# Mutating a helical minibinder against a Xenorhabdus HNH endonuclease

The binder covered a patch of loops on an HNH endonuclease from Xenorhabdus, where aromatic side chains lay among charged and polar ones.

Target sequence: MTVTIWNWQNEEGTSELECPCGSWKEHWKRFSEEDWPQQCAVYECNSPPEVGAHIINDDGDRIIVPMCNSCNGRGAGDFRFSLKDMRNPVSSEASDLCGQD

Starting sequence of the 75-residue minibinder: SRLRREIAQIEQQLHEAHQEQRRLWDQLIAIEKGGGISAADQARIARLKAQLRRINDRIESLFIRLDERKAELAA

The two are predicted to dock like this:
Amino acid sequence: MTVTIWNWQNEEGTSELECPCGSWKEHWKRFSEEDWPQQCAVYECNSPPEVGAHIINDDGDRIIVPMCNSCNGRGAGDFRFSLKDMRNPVSSEASDLCGQD
Amino acid sequence: SRLRREIAQIEQQLHEAHQEQRRLWDQLIAIEKGGGISAADQARIARLKAQLRRINDRIESLFIRLDERKAELAA
Repeated sequence: MTVTIWNWQNEEGTSELECPCGSWKEHWKRFSEEDWPQQCAVYECNSPPEVGAHIINDDGDRIIVPMCNSCNGRGAGDFRFSLKDMRNPVSSEASDLCGQD
Repeated sequence: SRLRREIAQIEQQLHEAHQEQRRLWDQLIAIEKGGGISAADQARIARLKAQLRRINDRIESLFIRLDERKAELAA
């Protein structure tokens, strides 16, 4: 999956979603090829990530990224943000695979 | 080269645009923490949101131009 890094927003209506992996952080760790990072995925944010946040872009791509609670709580409405570089974007839709282990 | 200079200029403009985006966002959050319900607060929120839309459009344009210049350099 190849995605652009601009014009992302938090995906509304996802707060009640649960991943069979136990959390969206665990989902991200399972499907990325990276360790949990020391910095939030939002461009130029230096806070440590606390959650696997659901985000969506204008093309309808739905992914999970490591995000601090401050950025994750600010995504409603008109706020859009850029991401740091991503090597392995993690689809939120891969959660069906979490339950198979 | 000219392409390398253009890339560096775009990257600096992206940095500055993201600093401005963060500044506007922080102002919006400060109004929310202060209650944010007066007519003056709502008018200020609307202006900040319009500014955020403008900066987001500029950021998108800068990234697209950056990708184009990087592709030209790689060719």

The binder's first helix ran past target Tyr43, Glu44, Arg74, Phe79, Arg80 and Ser82. Its second helix shared part of that surface and also reached target Ile5, Trp6, Asn7 and Asp78. All structures and outcomes here came from computational predictions assessed at the interface, with nothing measured experimentally. Each variant was made from, and compared with, the parent sequence, meaning the best design up to that point.

1. Gln21Tyr replaced a first-helix glutamine that hydrogen-bonded to the backbone of target Arg80. The variant was predicted to bind far worse. It could not be placed reliably on the target, perhaps because a rigid ring did not fit where the slender amide had reached the main chain.

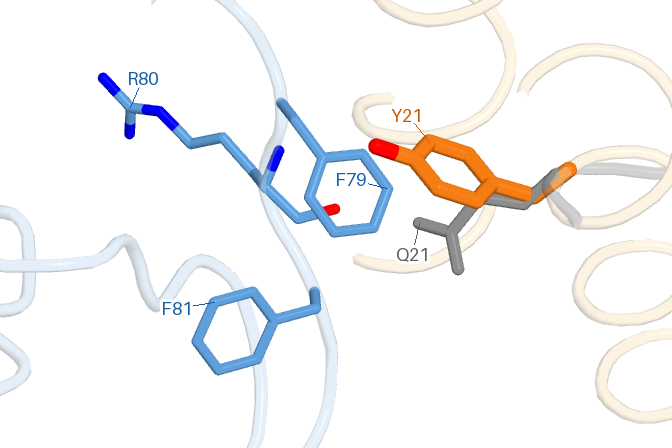
Gln21Tyr is overlaid on the parent's pose near target Phe79, Arg80 and Phe81, with the old side chain gray, the new one orange and target residues blue. In every panel, a dashed line is a polar contact in that particular model; the discussion ignores those that don't recur across predictions.

2. Ala75Ser changed the binder's last residue, which had no consistent contact with the target. It came out ahead in the prediction and entered the parent sequence. The serine made no lasting contact either, so the interface offered no explanation.

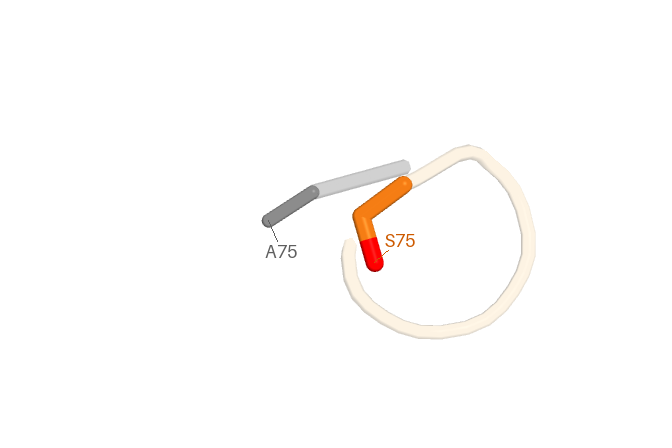
Ala75Ser is shown with no target residue near enough to draw.

3. Asn56Glu altered a second-helix residue that rested against target Arg80. The mutation was computed to be unfavorable and was dropped. Glutamate still lay against the arginine but formed no salt bridge, so it may have paid the cost of partly burying a charge with little in return.

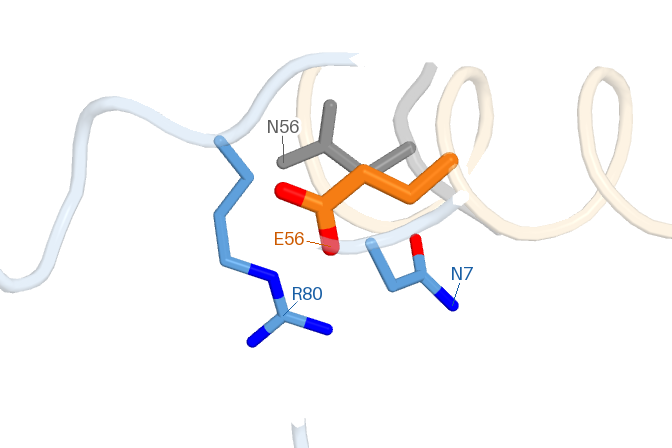
Asn56Glu appears beside target Asn7 and Arg80.

4. Glu60Leu exchanged a second-helix glutamate that leaned on target Trp6 and hydrogen-bonded to target Asn7. This was predicted to destabilize the complex greatly, and no dependable binding arrangement emerged. Leucine's side chain cannot form hydrogen bonds, which suggested that hydrophobic contact alone was insufficient here.

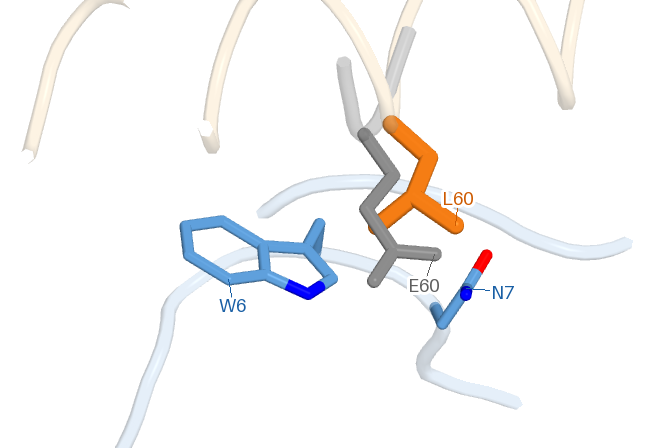
Glu60Leu is drawn with target Trp6 and Asn7.

5. Glu32Arg reversed the charge of a first-helix residue that had no regular partner on the target. The variant was predicted to bind better and became the parent sequence. Arg32 formed a salt bridge with target Asp78, and binder Leu28 settled against the same residue, although binder Asp26 lost its bridge to target Arg74. Replacing a like charge with an opposite one near Asp78 probably outweighed that loss.

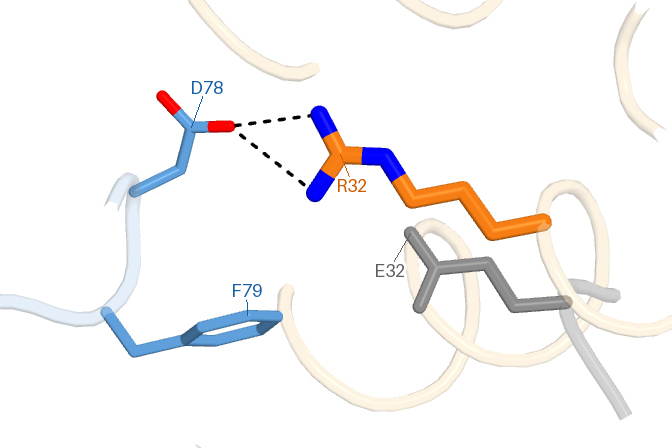
Glu32Arg is shown near target Asp78 and Phe79.

6. Asn56Glu was tried on this new parent sequence, in which Asn56 only grazed target Asn7 and Arg80. It came out far behind in the prediction. Glutamate again met Arg80 without a salt bridge, and binder Lys49 lost its packing against target Asp78. A nearby arginine was apparently not enough to make an acid useful.

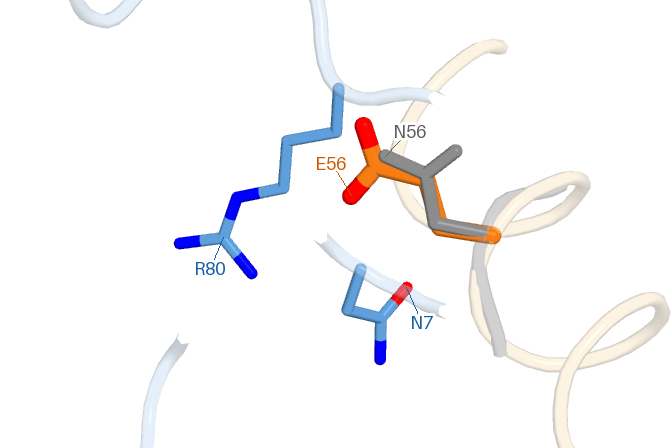
Asn56Glu is seen with target Asn7 and Arg80.

7. His18Trp enlarged a first-helix residue that nestled against target Tyr43 and Ser82 and hydrogen-bonded to the serine. The change was computed to be strongly unfavorable. The binder's position became uncertain, possibly because the larger indole could neither fit the site nor reproduce histidine's hydrogen bond.

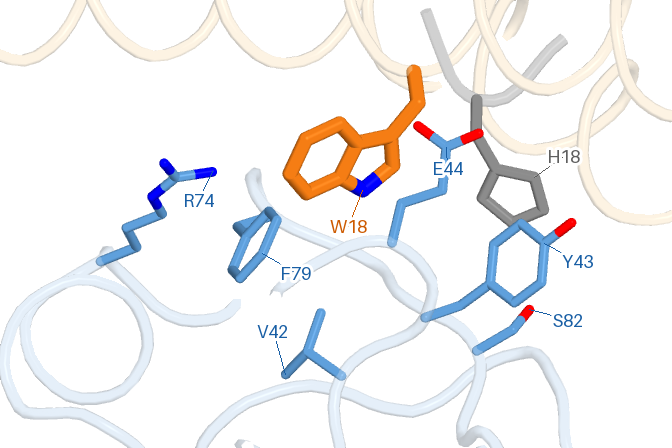
His18Trp appears among target residues including Tyr43, Glu44, Phe79 and Ser82.

8. Gln21Glu put an acid in place of the amide that bonded to the backbone of target Arg80. Predicted binding was far worse. Glu21 merely brushed target Arg80 and Phe81, and binder Leu28 came away from target Asp78. Glutamate has nearly glutamine's shape but cannot donate a hydrogen bond when charged, a likely handicap beside a backbone carbonyl.

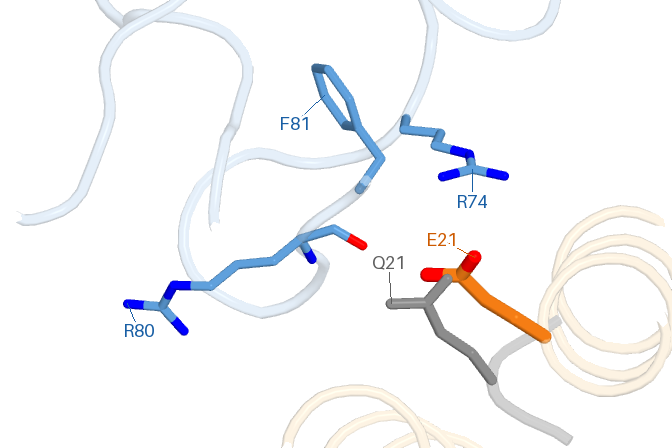
Gln21Glu is drawn with target Arg74, Arg80 and Phe81.

9. Trp25Glu replaced a large first-helix aromatic that lay across target Arg74, Phe79 and Phe81. The mutation was predicted to stabilize the complex and was carried forward. Glu25 formed a salt bridge with Arg74 while still touching Phe79. Binder Arg22 and Asn56 gained packing against target Arg74 and Arg80, respectively, and binder Asp26 recovered its bridge to Arg74, while binder Leu28 and Lys49 parted from target Asp78. Arg74 seemed better served by acidic partners than by a ring.

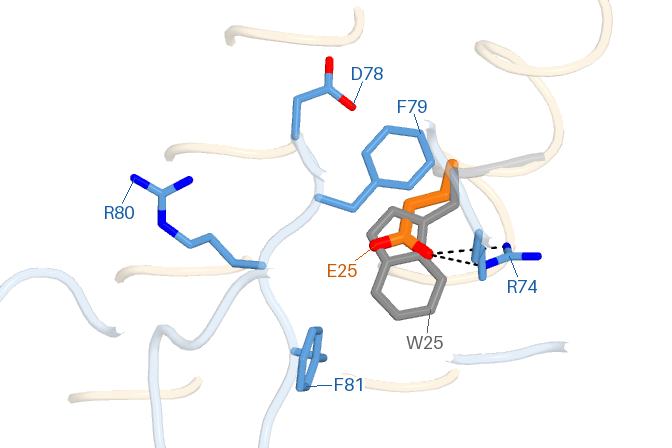
Trp25Glu is shown with target Arg74, Asp78, Phe79, Arg80 and Phe81.

10. Lys70Glu reversed a second-helix charge that made no sustained contact with the target. The variant fell far behind in the prediction. Glu70 also lacked a target partner, and the contacts left the result unexplained.

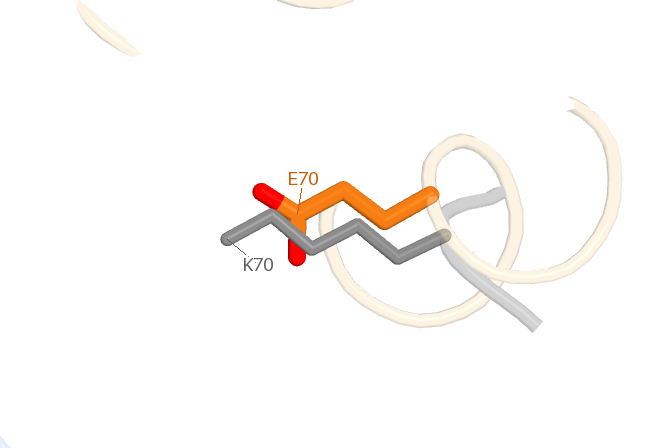
Lys70Glu appears with no target residue close enough to include.

11. Glu60Tyr placed an aromatic where glutamate touched target Trp6 and hydrogen-bonded to target Asn7. It was computed to be highly unfavorable. Tyrosine kept the Trp6 contact but lost the hydrogen bond. Binder His18 gained packing with target Glu44 and binder Glu25 bonded to the backbone of target Arg80, while binder Arg22 and Asn56 lost their packing. Taken with the leucine variant, this suggested that the link to Asn7 mattered.

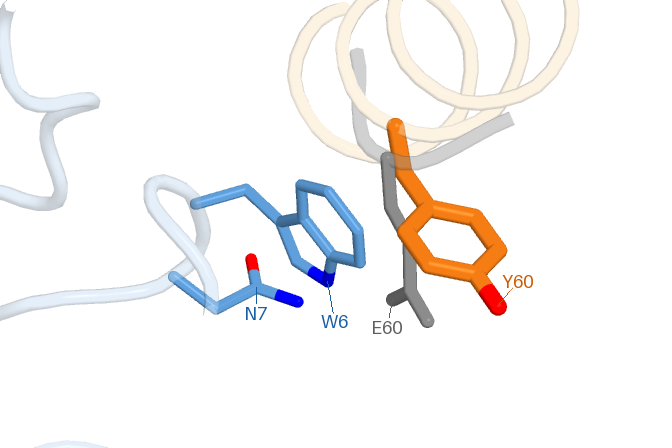
Glu60Tyr is seen beside target Trp6 and Asn7.

12. Glu25Asp shortened the acid that bridged to target Arg74 and touched target Phe79. The variant was predicted to bind much worse. Aspartate kept both interactions, but binder Leu28 and Ile29 lost contact with Phe79, while Leu28 met target Asp78 and binder His18 met target Glu44. The shorter reach may have shifted the helix, preserving the salt bridge at the expense of hydrophobic packing.

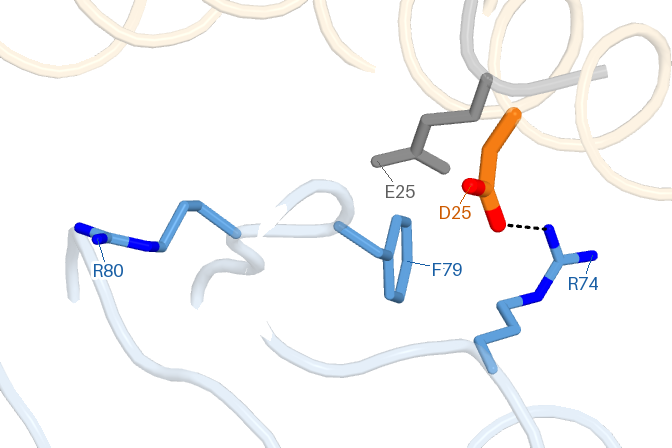
Glu25Asp is drawn near target Arg74, Phe79 and Arg80.

13. Asn56Lys introduced a positive charge where asparagine rested on target Arg80. This was predicted to destabilize the complex severely. Lysine touched target Asn7 and Arg80 and formed a salt bridge with target Asp58, but first-helix contacts were rearranged. Binder Arg22 moved from target Arg74 to Phe79 and Arg80, binder Gln21 lost its backbone hydrogen bond, and binder Glu25 lost its bridge to Arg74. The new ion pair probably cost more valuable interactions elsewhere.

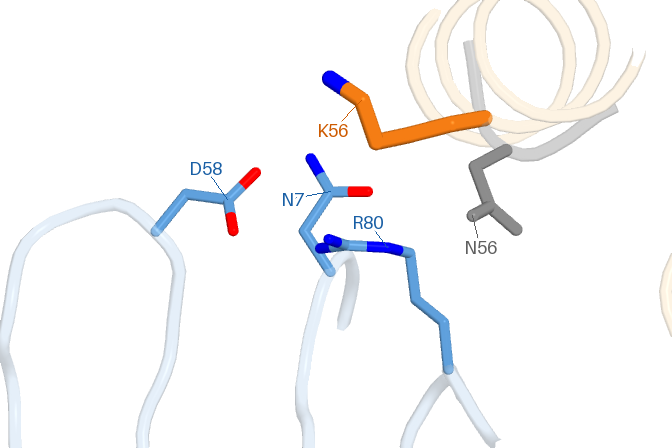
Asn56Lys is shown with target Asn7, Asp58 and Arg80.

14. Ile29Val trimmed a first-helix side chain that sat against target Arg74 and Phe79. It came out behind in the prediction. Valine reached only Phe79, and binder Asp26 lost its bridge to Arg74. New contacts from binder Leu28 and Lys49 to target Asp78 apparently did not make up for the looser fit around the arginine.

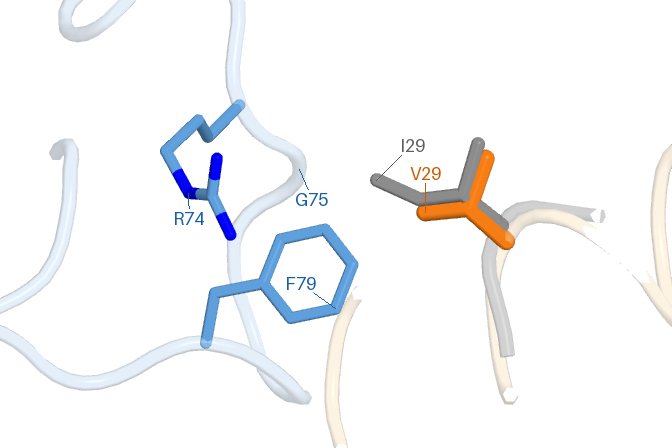
Ile29Val appears beside target Arg74, Gly75 and Phe79.

15. Gln21Lys substituted a longer, charged side chain for the glutamine bonded to the backbone of target Arg80. The computed effect was strongly unfavorable. Lysine retained a hydrogen bond to that backbone, but binder His18 traded packing with target Ser82 for Glu44, and binder Asp26 lost its bridge to target Arg74. As with tyrosine and glutamate, the likely lesson was that this site preferred glutamine's combination of size, neutrality and hydrogen bonding.

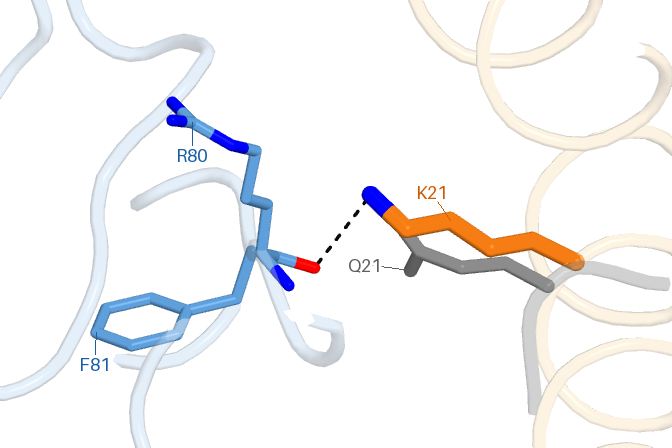
Gln21Lys is seen with target Arg80 and Phe81.

16. Arg22Glu reversed the charge of a first-helix arginine that lay against target Arg74, close to its like charge, and shared a backbone hydrogen bond with it. The variant was predicted to bind far worse. Glu22 found no stable contact with the target. Arginines can stack despite their charges, and here the packing and hydrogen bond probably outweighed the repulsion.

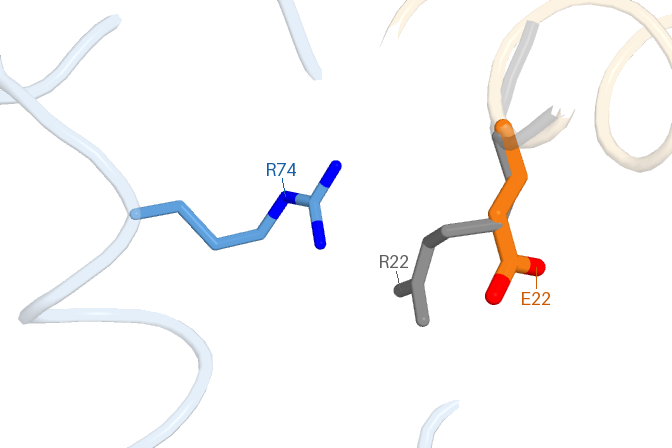
Arg22Glu is drawn next to target Arg74.

The best design overall was Trp25Glu/Glu32Arg/Ala75Ser. It was predicted to bind far better than the starting design, and its interface was modelled with confidence.

Final sequence: SRLRREIAQIEQQLHEAHQEQRRLEDQLIAIRKGGGISAADQARIARLKAQLRRINDRIESLFIRLDERKAELAS

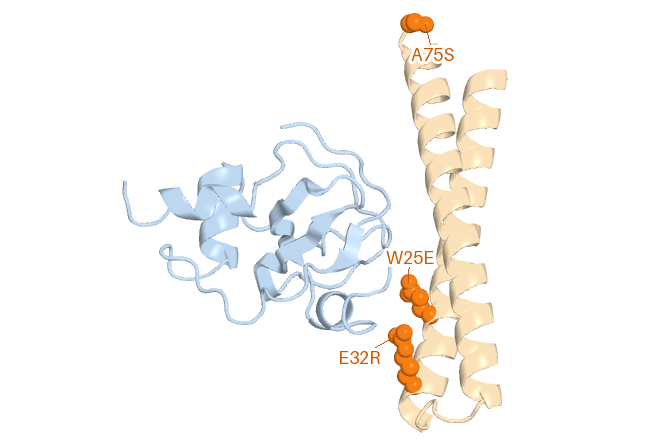
The final complex shows the target in pale blue and the binder in pale orange, with the Trp25Glu/Glu32Arg/Ala75Ser side chains as orange spheres.

On the binder's first helix, the predictions favored complementary charges with the proper reach: glutamate at position 25, alongside Asp26, for target Arg74, and arginine at 32 for target Asp78. They also favored keeping arginine at 22 against Arg74 and isoleucine at 29 across Arg74 and Phe79. The preferred polar residues were histidine at 18 for target Tyr43 and Ser82, glutamine at 21 for the Arg80 backbone, neutral asparagine at 56 beside Arg80, and glutamate at 60 for Trp6 and Asn7. Binder His15, Leu28, Phe63 and Ile64 completed the modelled interface but were never varied. The predictions argued against larger rings at 18 or 21, either charge at 21 or 56, leucine or tyrosine at 60, shortening Glu25 or Ile29, and glutamate at 22 or even at 70, outside the contact surface.